An isoleucine on a helix of the target, an archaeal polyketide cyclase, lies where the first and third helices of a 77-residue minibinder both meet the surface. Every structure and binding outcome described here comes from prediction, and nothing has been measured.

The target sequence, possibly one domain of the full protein, is: MPKLERTIDIAASQDKVWQIIDDDDNYPKWNIVVNEVTKLGEGNYFFKTNVGDITSTRIETNAPESLAATQEGSPMTSLGYILKPKGDIIEATIWTEFDDANQETILGIAGEMLLKSLKKYAEHLESGGNPDEFNKK

The starting binder is: SEEEVRLHLAKLVLKYSQKFLKKLKSKLSPKVIKKVKKIIKTFKEMIKNPPSPEEYEEKMFEAVTFNAYYGGPGNYQ

Predicted starting complex, target first:
């Protein structure tokens, strides 16, 4: 199965970034593609997104370092984050597994967009920004 | 530079959209074909005359999400 990853530096604490990615109920606040969320059960979420409706099932949680989920209805059949400390900042990696190798280029760009949305929100919170004042667009 | 990165990514999206249209045209609805052609036209214009960063991000997001949804074998094997 094809796999890709992308990495970005985030000027925020690991705990802050972890709390963001681990809180699926809050994804519409910051995640550029997720518009609505419904909790279906423990680790099981329904997302209304710009790429269609997605059912996410958490398959790995290694707090505060990594998590992964399967995504039914998505071209990214699975998706995960890996956080590594890098001095006083964080190196965040998004990875995905996908069915169609021909989509590698476009899904790589989508992965970078997802990382940028995480970075923007995490750094907003790190600077003392009010979550209610955040504009993800 | 950020400008060079934006230009590079716009060229990748353009190339992907052109390949997608050529490869899958016979399998796509007229509505999807029309949208892909509009994306191609928009990105050609953006490469020649780069817009504001805000307009770039909007166009890039729309094109990438559209291409990710409709360009995959999950929809068109």
């Amino acid at each position: 199965m094809p796999k890709l990853e992308r990495t970005i530096d985030i000027a925020a604490s690991q705990d802050k970034v972890w709390q963001i990615i681990d809180d699926d109920d809050n994804y519409p606040k910051w995640n550029i593609v997720v518009n609505e969320v419904t909790k279906l059960g423990e680790g099981n979420y329904f997302f209304k997104t710009n790429v269609g409706d997605i059912t996410s099932t958490r398959i790995e949680t290694n707090a505060p370092e990594s998590l992964a989920a399967t995504q039914e209805g998505s071209p990214m059949t699975s998706l995960g984050y890996i956080l590594k400390p890098k001095g006083d900042i964080i190196e965040a990696t998004i990875w995905t597994e996908f069915d169609d190798a021909n989509q590698e280029t476009i899904l790589g760009i989508a992965g970078e967009m997802l990382l940028k949305s995480l970075k923007k929100y995490a750094e907003h919170l790190e600077s003392g920004g009010n979550p209610d004042e955040f504009n993800k667009k | 530079s950020e400008e060079e990165v934006r230009l590079h990514l716009a060229k990748l999206v353009l190339k992907y959209s052109q390949k997608f249209l050529k490869k899958l045209k016979s399998k796509l609805s007229p509505k999807v074909i029309k949208k892909v052609k509009k994306i191609i036209k928009t990105f050609k214009e953006m490469i020649k005359n780069p817009p504001s960063p805000e307009e770039y991000e909007e166009k890039m997001f729309e094109a990438v999400t559209f291409n990710a949804y409709y360009g995959g074998p999950g929809n068109y094997q």

That isoleucine is the target's I106, touched by the binder's Y16, V64 and N67. Binder helix 1 also sets L9 and L12 against the same target helix. Binder helix 3 meets that helix through M60 and A68 as well, and reaches the neighbouring target loops through F61, T65 and Y69. Each mutant is made from the best design so far and compared with it.

## Mutant 1: Y69I

With Y69I, in binder helix 3, predicted affinity falls sharply. The tyrosine lies against V51 and G52 in a target loop, whereas isoleucine reaches only V51, and the binder's T65 also loses its packing against the target's N50. Glycine leaves its backbone open to a flat ring, and a shorter, branched side chain probably cannot cover the same surface.

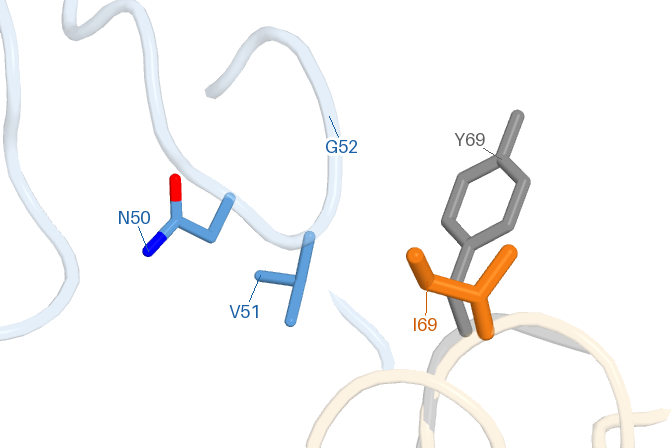
Y69I is shown with the old side chain in gray, the new one in orange, and target residues N50, V51 and G52 in blue. Throughout, dashed lines are the polar contacts of just the one model drawn; the text follows the consensus of the predictions, so the two can differ.

## Mutant 2: M60T

The helix 3 substitution M60T is far inferior by the score. Both side chains touch the target's M113, and the mutant even adds packing from binder L12 to target I109 and from binder F61 to target M113. The contacts do not explain the loss, though threonine's weaker preference for helices may contribute.

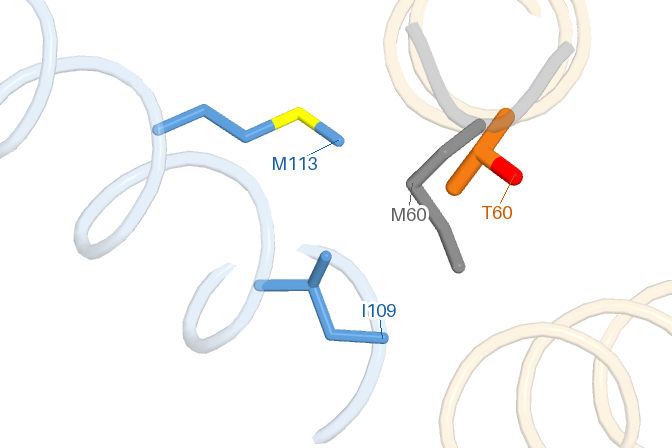
M60T is shown beside target residues I109 and M113.

## Mutant 3: A68N

A68N puts a larger, polar side chain in helix 3, and predicted affinity falls steeply. The backbone of A68 forms a hydrogen bond with the target's Q103. The mutant cannot be placed reliably on the target, so its contacts are unknown. A backbone that approaches this closely may leave little room for asparagine.

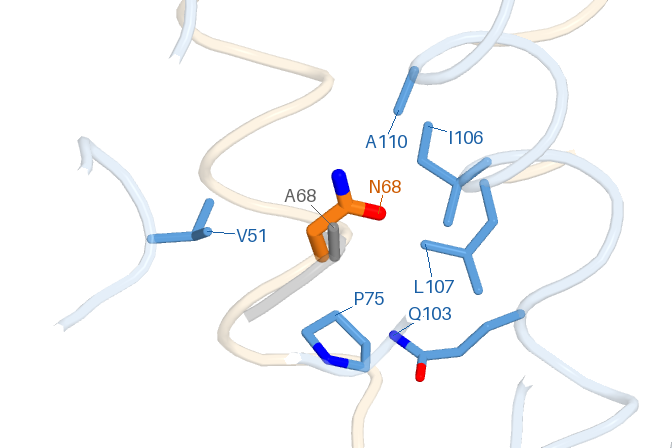
A68N appears among target residues V51, P75, Q103, I106, L107 and A110.

## Mutant 4: A68G

Removing the same position's methyl group, A68G, gives a mutant that is much inferior by the score. Again the binding arrangement is uncertain. Glycine could in principle keep the backbone hydrogen bond to the target's Q103, but it makes a helix more flexible. Alongside A68N, this suggests that alanine suits the position by being both small and favourable to a helix.

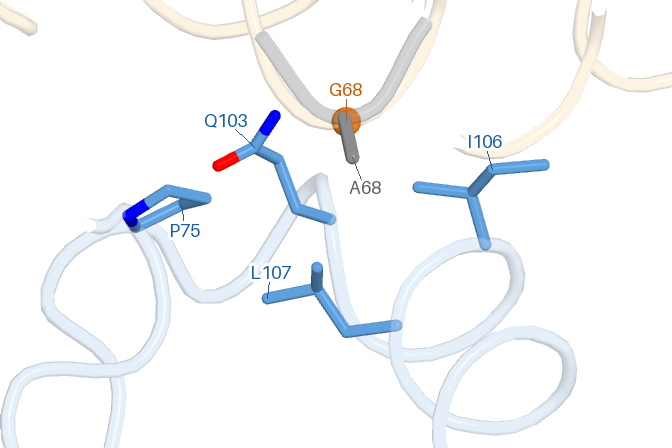
A68G is drawn with target residues P75, Q103, I106 and L107.

## Mutant 5: V64M

V64M lengthens a side chain in helix 3, and predicted affinity falls a long way. Valine nestles among the target's I106, I109, A110 and M113, a hydrophobic patch on one helix face. No dependable complex emerges with methionine. Since it too is nonpolar, the likely trouble is its length and flexibility.

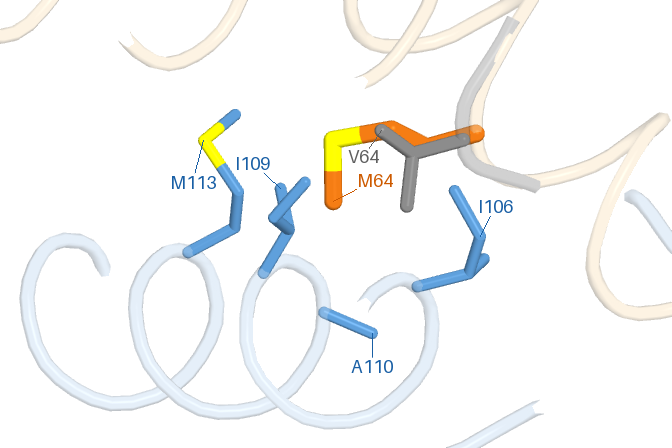
V64M is shown against target residues I106, I109, A110 and M113.

## Mutant 6: V64A

Shortening that side chain with V64A leaves the binder far inferior by the score. The prediction settles on no trustworthy placement. Alanine lacks the branches with which valine meets the target's hydrophobic patch, so it plausibly leaves a gap in the middle of the interface.

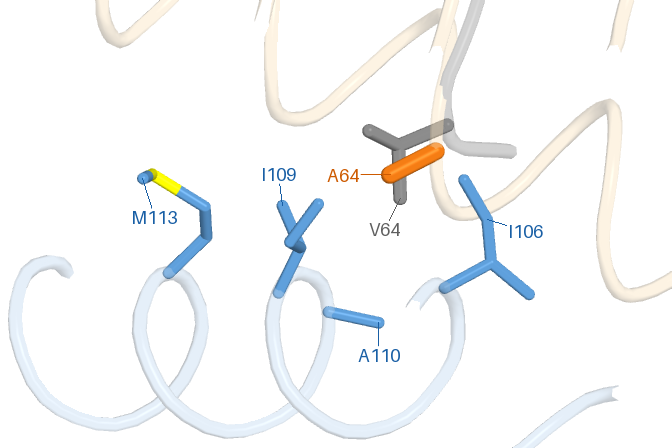
V64A appears with target residues I106, I109, A110 and M113.

## Mutant 7: V64F

When V64F brings an aromatic ring to this position, predicted affinity falls heavily. Here too, valine's snug packing gives way to an uncertain complex. With longer, smaller and bulkier replacements all faring badly, the patch seems to select for valine's size and shape as well as its hydrophobicity.

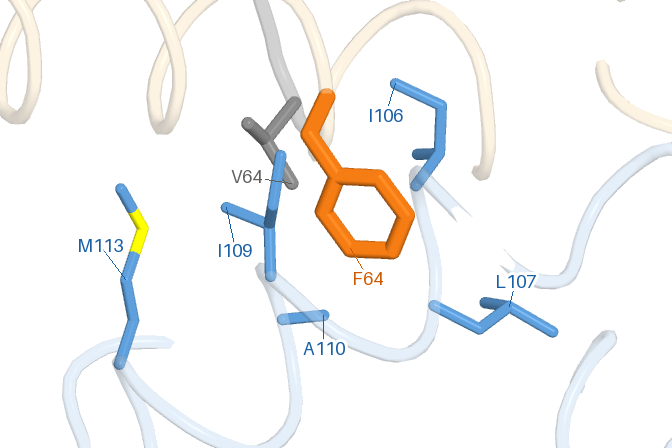
V64F is drawn among target residues I106, L107, I109, A110 and M113.

## Mutant 8: F61H

F61H, also in helix 3, is inferior by the score. Phenylalanine rests on the target's loop residues I32, V33 and N50. Histidine keeps I32, hydrogen-bonds to its backbone and touches the target's M113, but gives up V33 and N50. The binder's M60 and T65 also lose their packing on M113 and N50, respectively. The new bond apparently does not repay the lost packing.

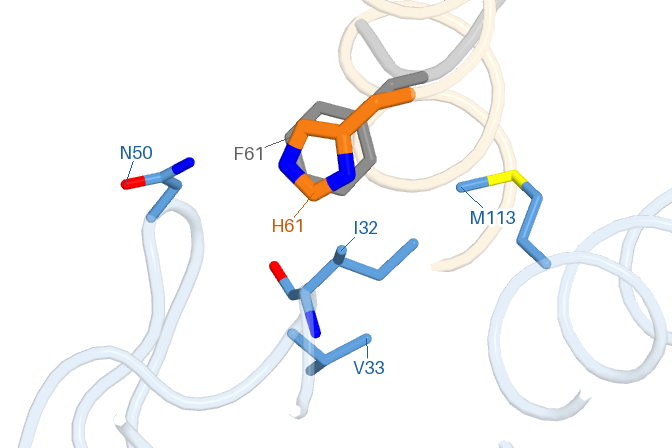
F61H is shown with target residues I32, V33, N50 and M113.

## Mutant 9: G71I

At the end of helix 3, G71I makes predicted affinity fall sharply. Glycine only grazes the target's D100 and Q103, and isoleucine finds no stable partner. Binder F61 gains contact with target M113, while binder T65 loses its packing on target N50. Glycine can adopt helix-ending backbone angles that isoleucine resists, which might matter more than these modest shifts. The starting binder remains the best design so far.

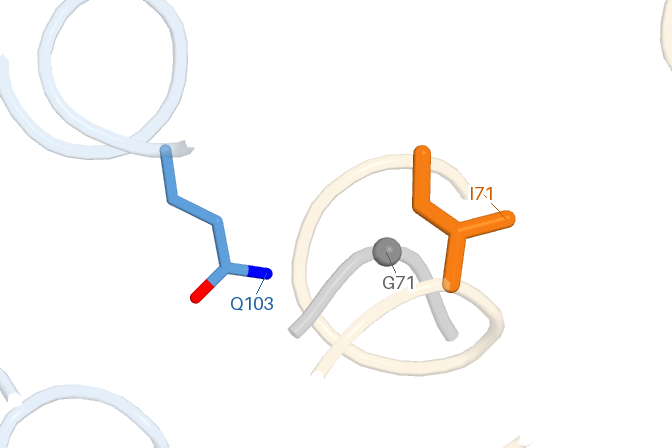
G71I appears near target residue Q103.

## Mutant 10: Y16H

With Y16H, in helix 1, predicted affinity rises. Tyrosine leans on the target's Q103 and I106, while the smaller histidine packs against I106 alone. On helix 3, the binder's T65 gains a hydrogen bond to target N50 and loses contact with target V51. A compact polar ring may fit better where hydrophobic I106 meets polar Q103, although the shift at T65 could also contribute. Y16H is carried forward.

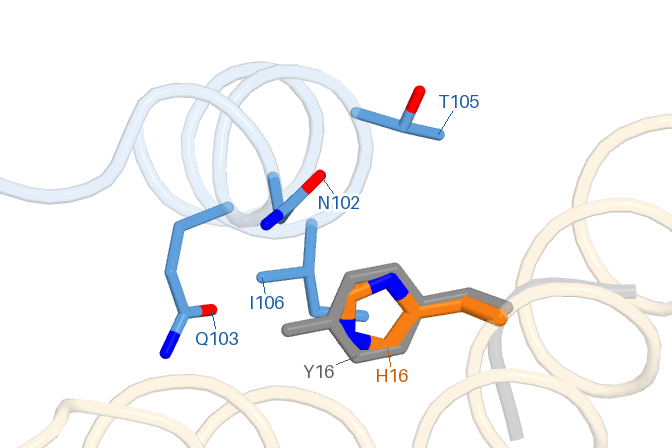
Y16H is drawn beside target residues N102, Q103, T105 and I106.

## Mutant 11: K23R

Further along helix 1, K23R is superior by the score to the design carrying Y16H alone. Lysine scarcely reaches the target's N102, whereas arginine settles against it. Both are positively charged, so the gain probably comes from arginine's reach and its broad, flat guanidinium group, which can lie against an amide. K23R joins Y16H in the best design so far.

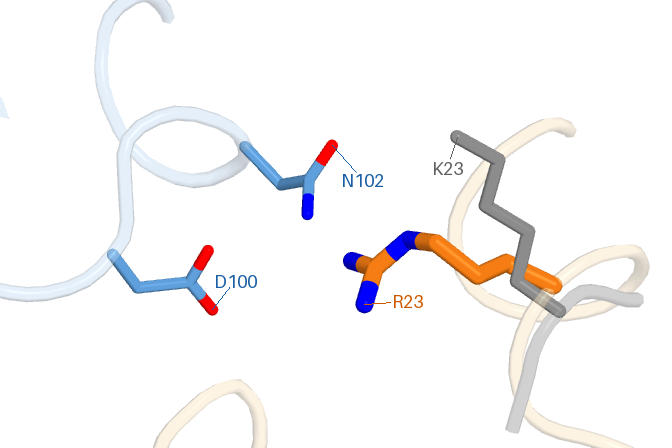
K23R is shown with target residues D100 and N102.

## Mutant 12: N67W

N67W places a large ring in helix 3, and predicted affinity falls. Like asparagine, tryptophan packs against the target's I106 and makes a backbone hydrogen bond to its Q103. The difference appears next door, where binder A68 loses its own backbone bond to Q103 and picks up target V51. The added bulk may nudge the helix, so a substitution can keep its own contacts while disturbing a neighbour's.

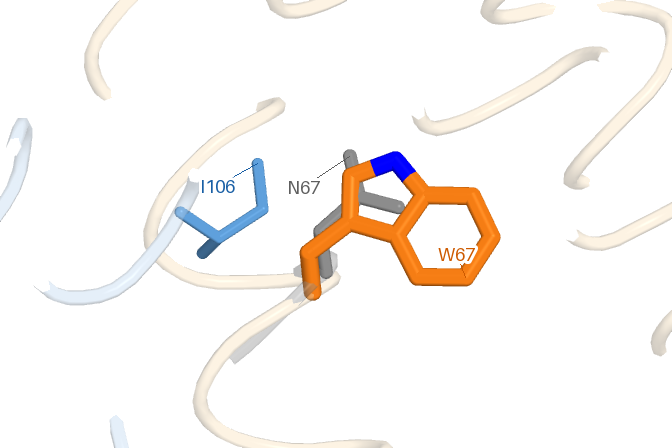
N67W appears next to target residue I106.

## Mutant 13: L9R

The helix 1 substitution L9R leaves predicted affinity about level. Leucine's packing on the target's I109 is exchanged for a salt bridge to its E112, and another salt bridge forms between binder E57 and target K116. Charged groups must shed some water to pair, so such bridges may bring little net benefit here. The design keeps L9.

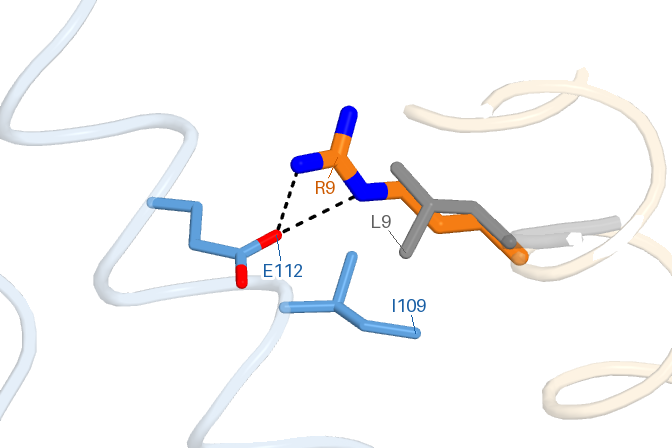
L9R is drawn with target residues I109 and E112.

## Mutant 14: F61W

Enlarging a helix 3 ring with F61W gives a mutant that is inferior by the score. Tryptophan behaves much as histidine does here, bonding to the backbone of the target's I32 and packing on I32 and M113 while leaving V33 and N50. The binder's T65 again loses its packing on N50. That a smaller and a larger ring share this pattern suggests that phenylalanine's fit across the loops is worth more than the hydrogen bond.

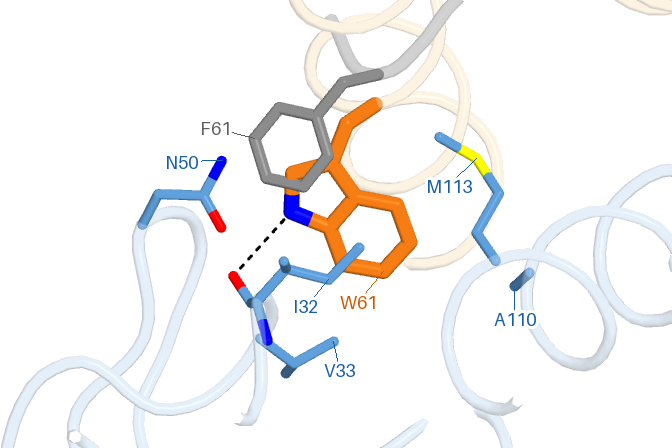
F61W is shown among target residues I32, V33, N50, A110 and M113.

## Mutant 15: L9S

L9S puts a small polar residue in helix 1 and roughly ties with the best design so far by the score. Serine only brushes the target's I109, against which leucine packs. Since arginine also gives up that packing without a clear cost, this contact probably contributes little. L9 again stays.

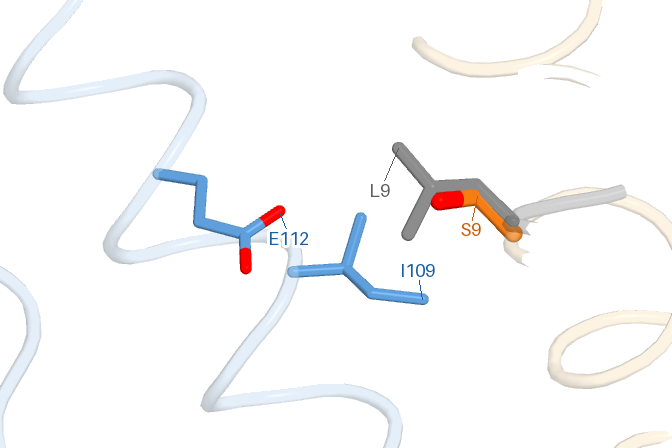
L9S appears beside target residues I109 and E112.

## Mutant 16: G72M

When G72M adds a side chain to the loop after helix 3, predicted affinity rises. Glycine makes only glancing contact with the target's Q103, but methionine extends to S74 and P75 in a target loop. Its flexible, nonpolar chain suits the proline ring and probably helps by widening the buried surface. G72M is kept alongside Y16H and K23R.

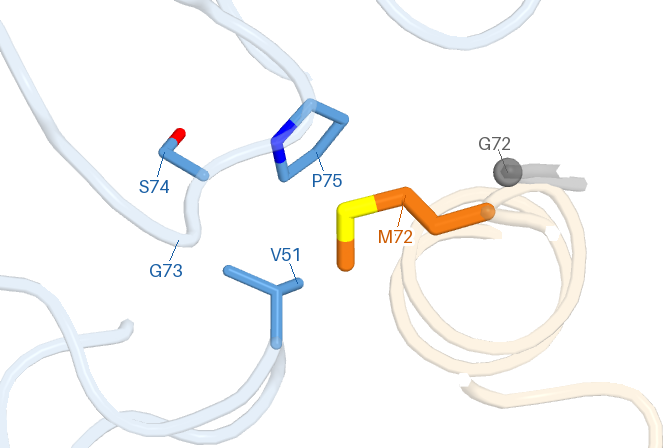
G72M is drawn with target residues V51, G73, S74 and P75.

## Mutant 17: E57R

Reversing a charge in helix 3 with E57R leaves predicted affinity essentially unchanged. Glutamate makes only faint contact with the target's K116, and arginine has no lasting partner. A hydrogen bond from binder H16 to target Q103, present in the best design so far, also disappears. Neither that bond nor the charge at this position appears decisive, and E57 is retained.

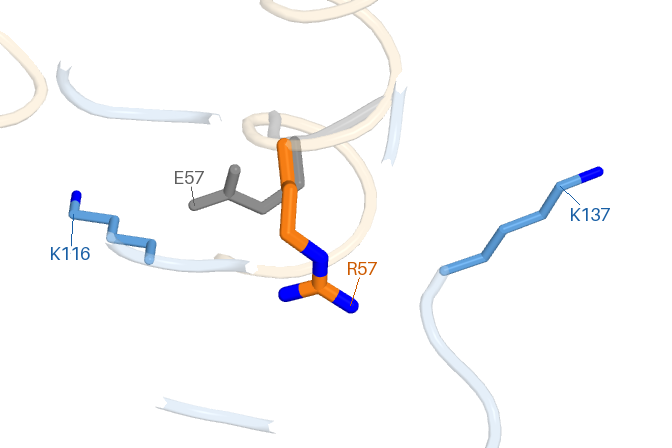
E57R is shown with target residues K116 and K137.

## The resulting design

The best design overall carries Y16H, K23R and G72M. It is far superior to the starting binder by the score, and its interface is predicted with confidence.

Its sequence is: SEEEVRLHLAKLVLKHSQKFLKRLKSKLSPKVIKKVKKIIKTFKEMIKNPPSPEEYEEKMFEAVTFNAYYGMPGNYQ

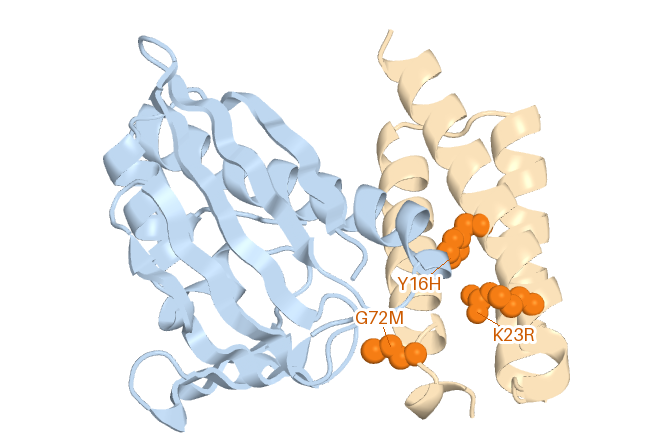
The whole final complex is shown with the target in pale blue, the binder in pale orange, and the side chains that differ from the start as orange spheres.

The predictions favor a binder whose helix 3 fits closely against the target's helix and adjoining loops. That means a compact, branched V64 on the target's I106, I109, A110 and M113, and a small A68 whose backbone can reach Q103. Flat rings suit the loops, with binder F61 on I32, V33 and N50, and binder Y69 on V51 and G52. Around this core, the predictions favor histidine at binder position 16 against I106, arginine at 23 against N102, and methionine at 72 against S74 and P75. Binder positions 9 and 57 tolerate the substitutions tried.

The same predictions argue against resizing V64 or A68, trading F61's packing for a hydrogen bond, or crowding position 67 with tryptophan. They also disfavor the side chains branched close to the backbone that are tried elsewhere in helix 3: threonine at 60, and isoleucine at 69 or 71.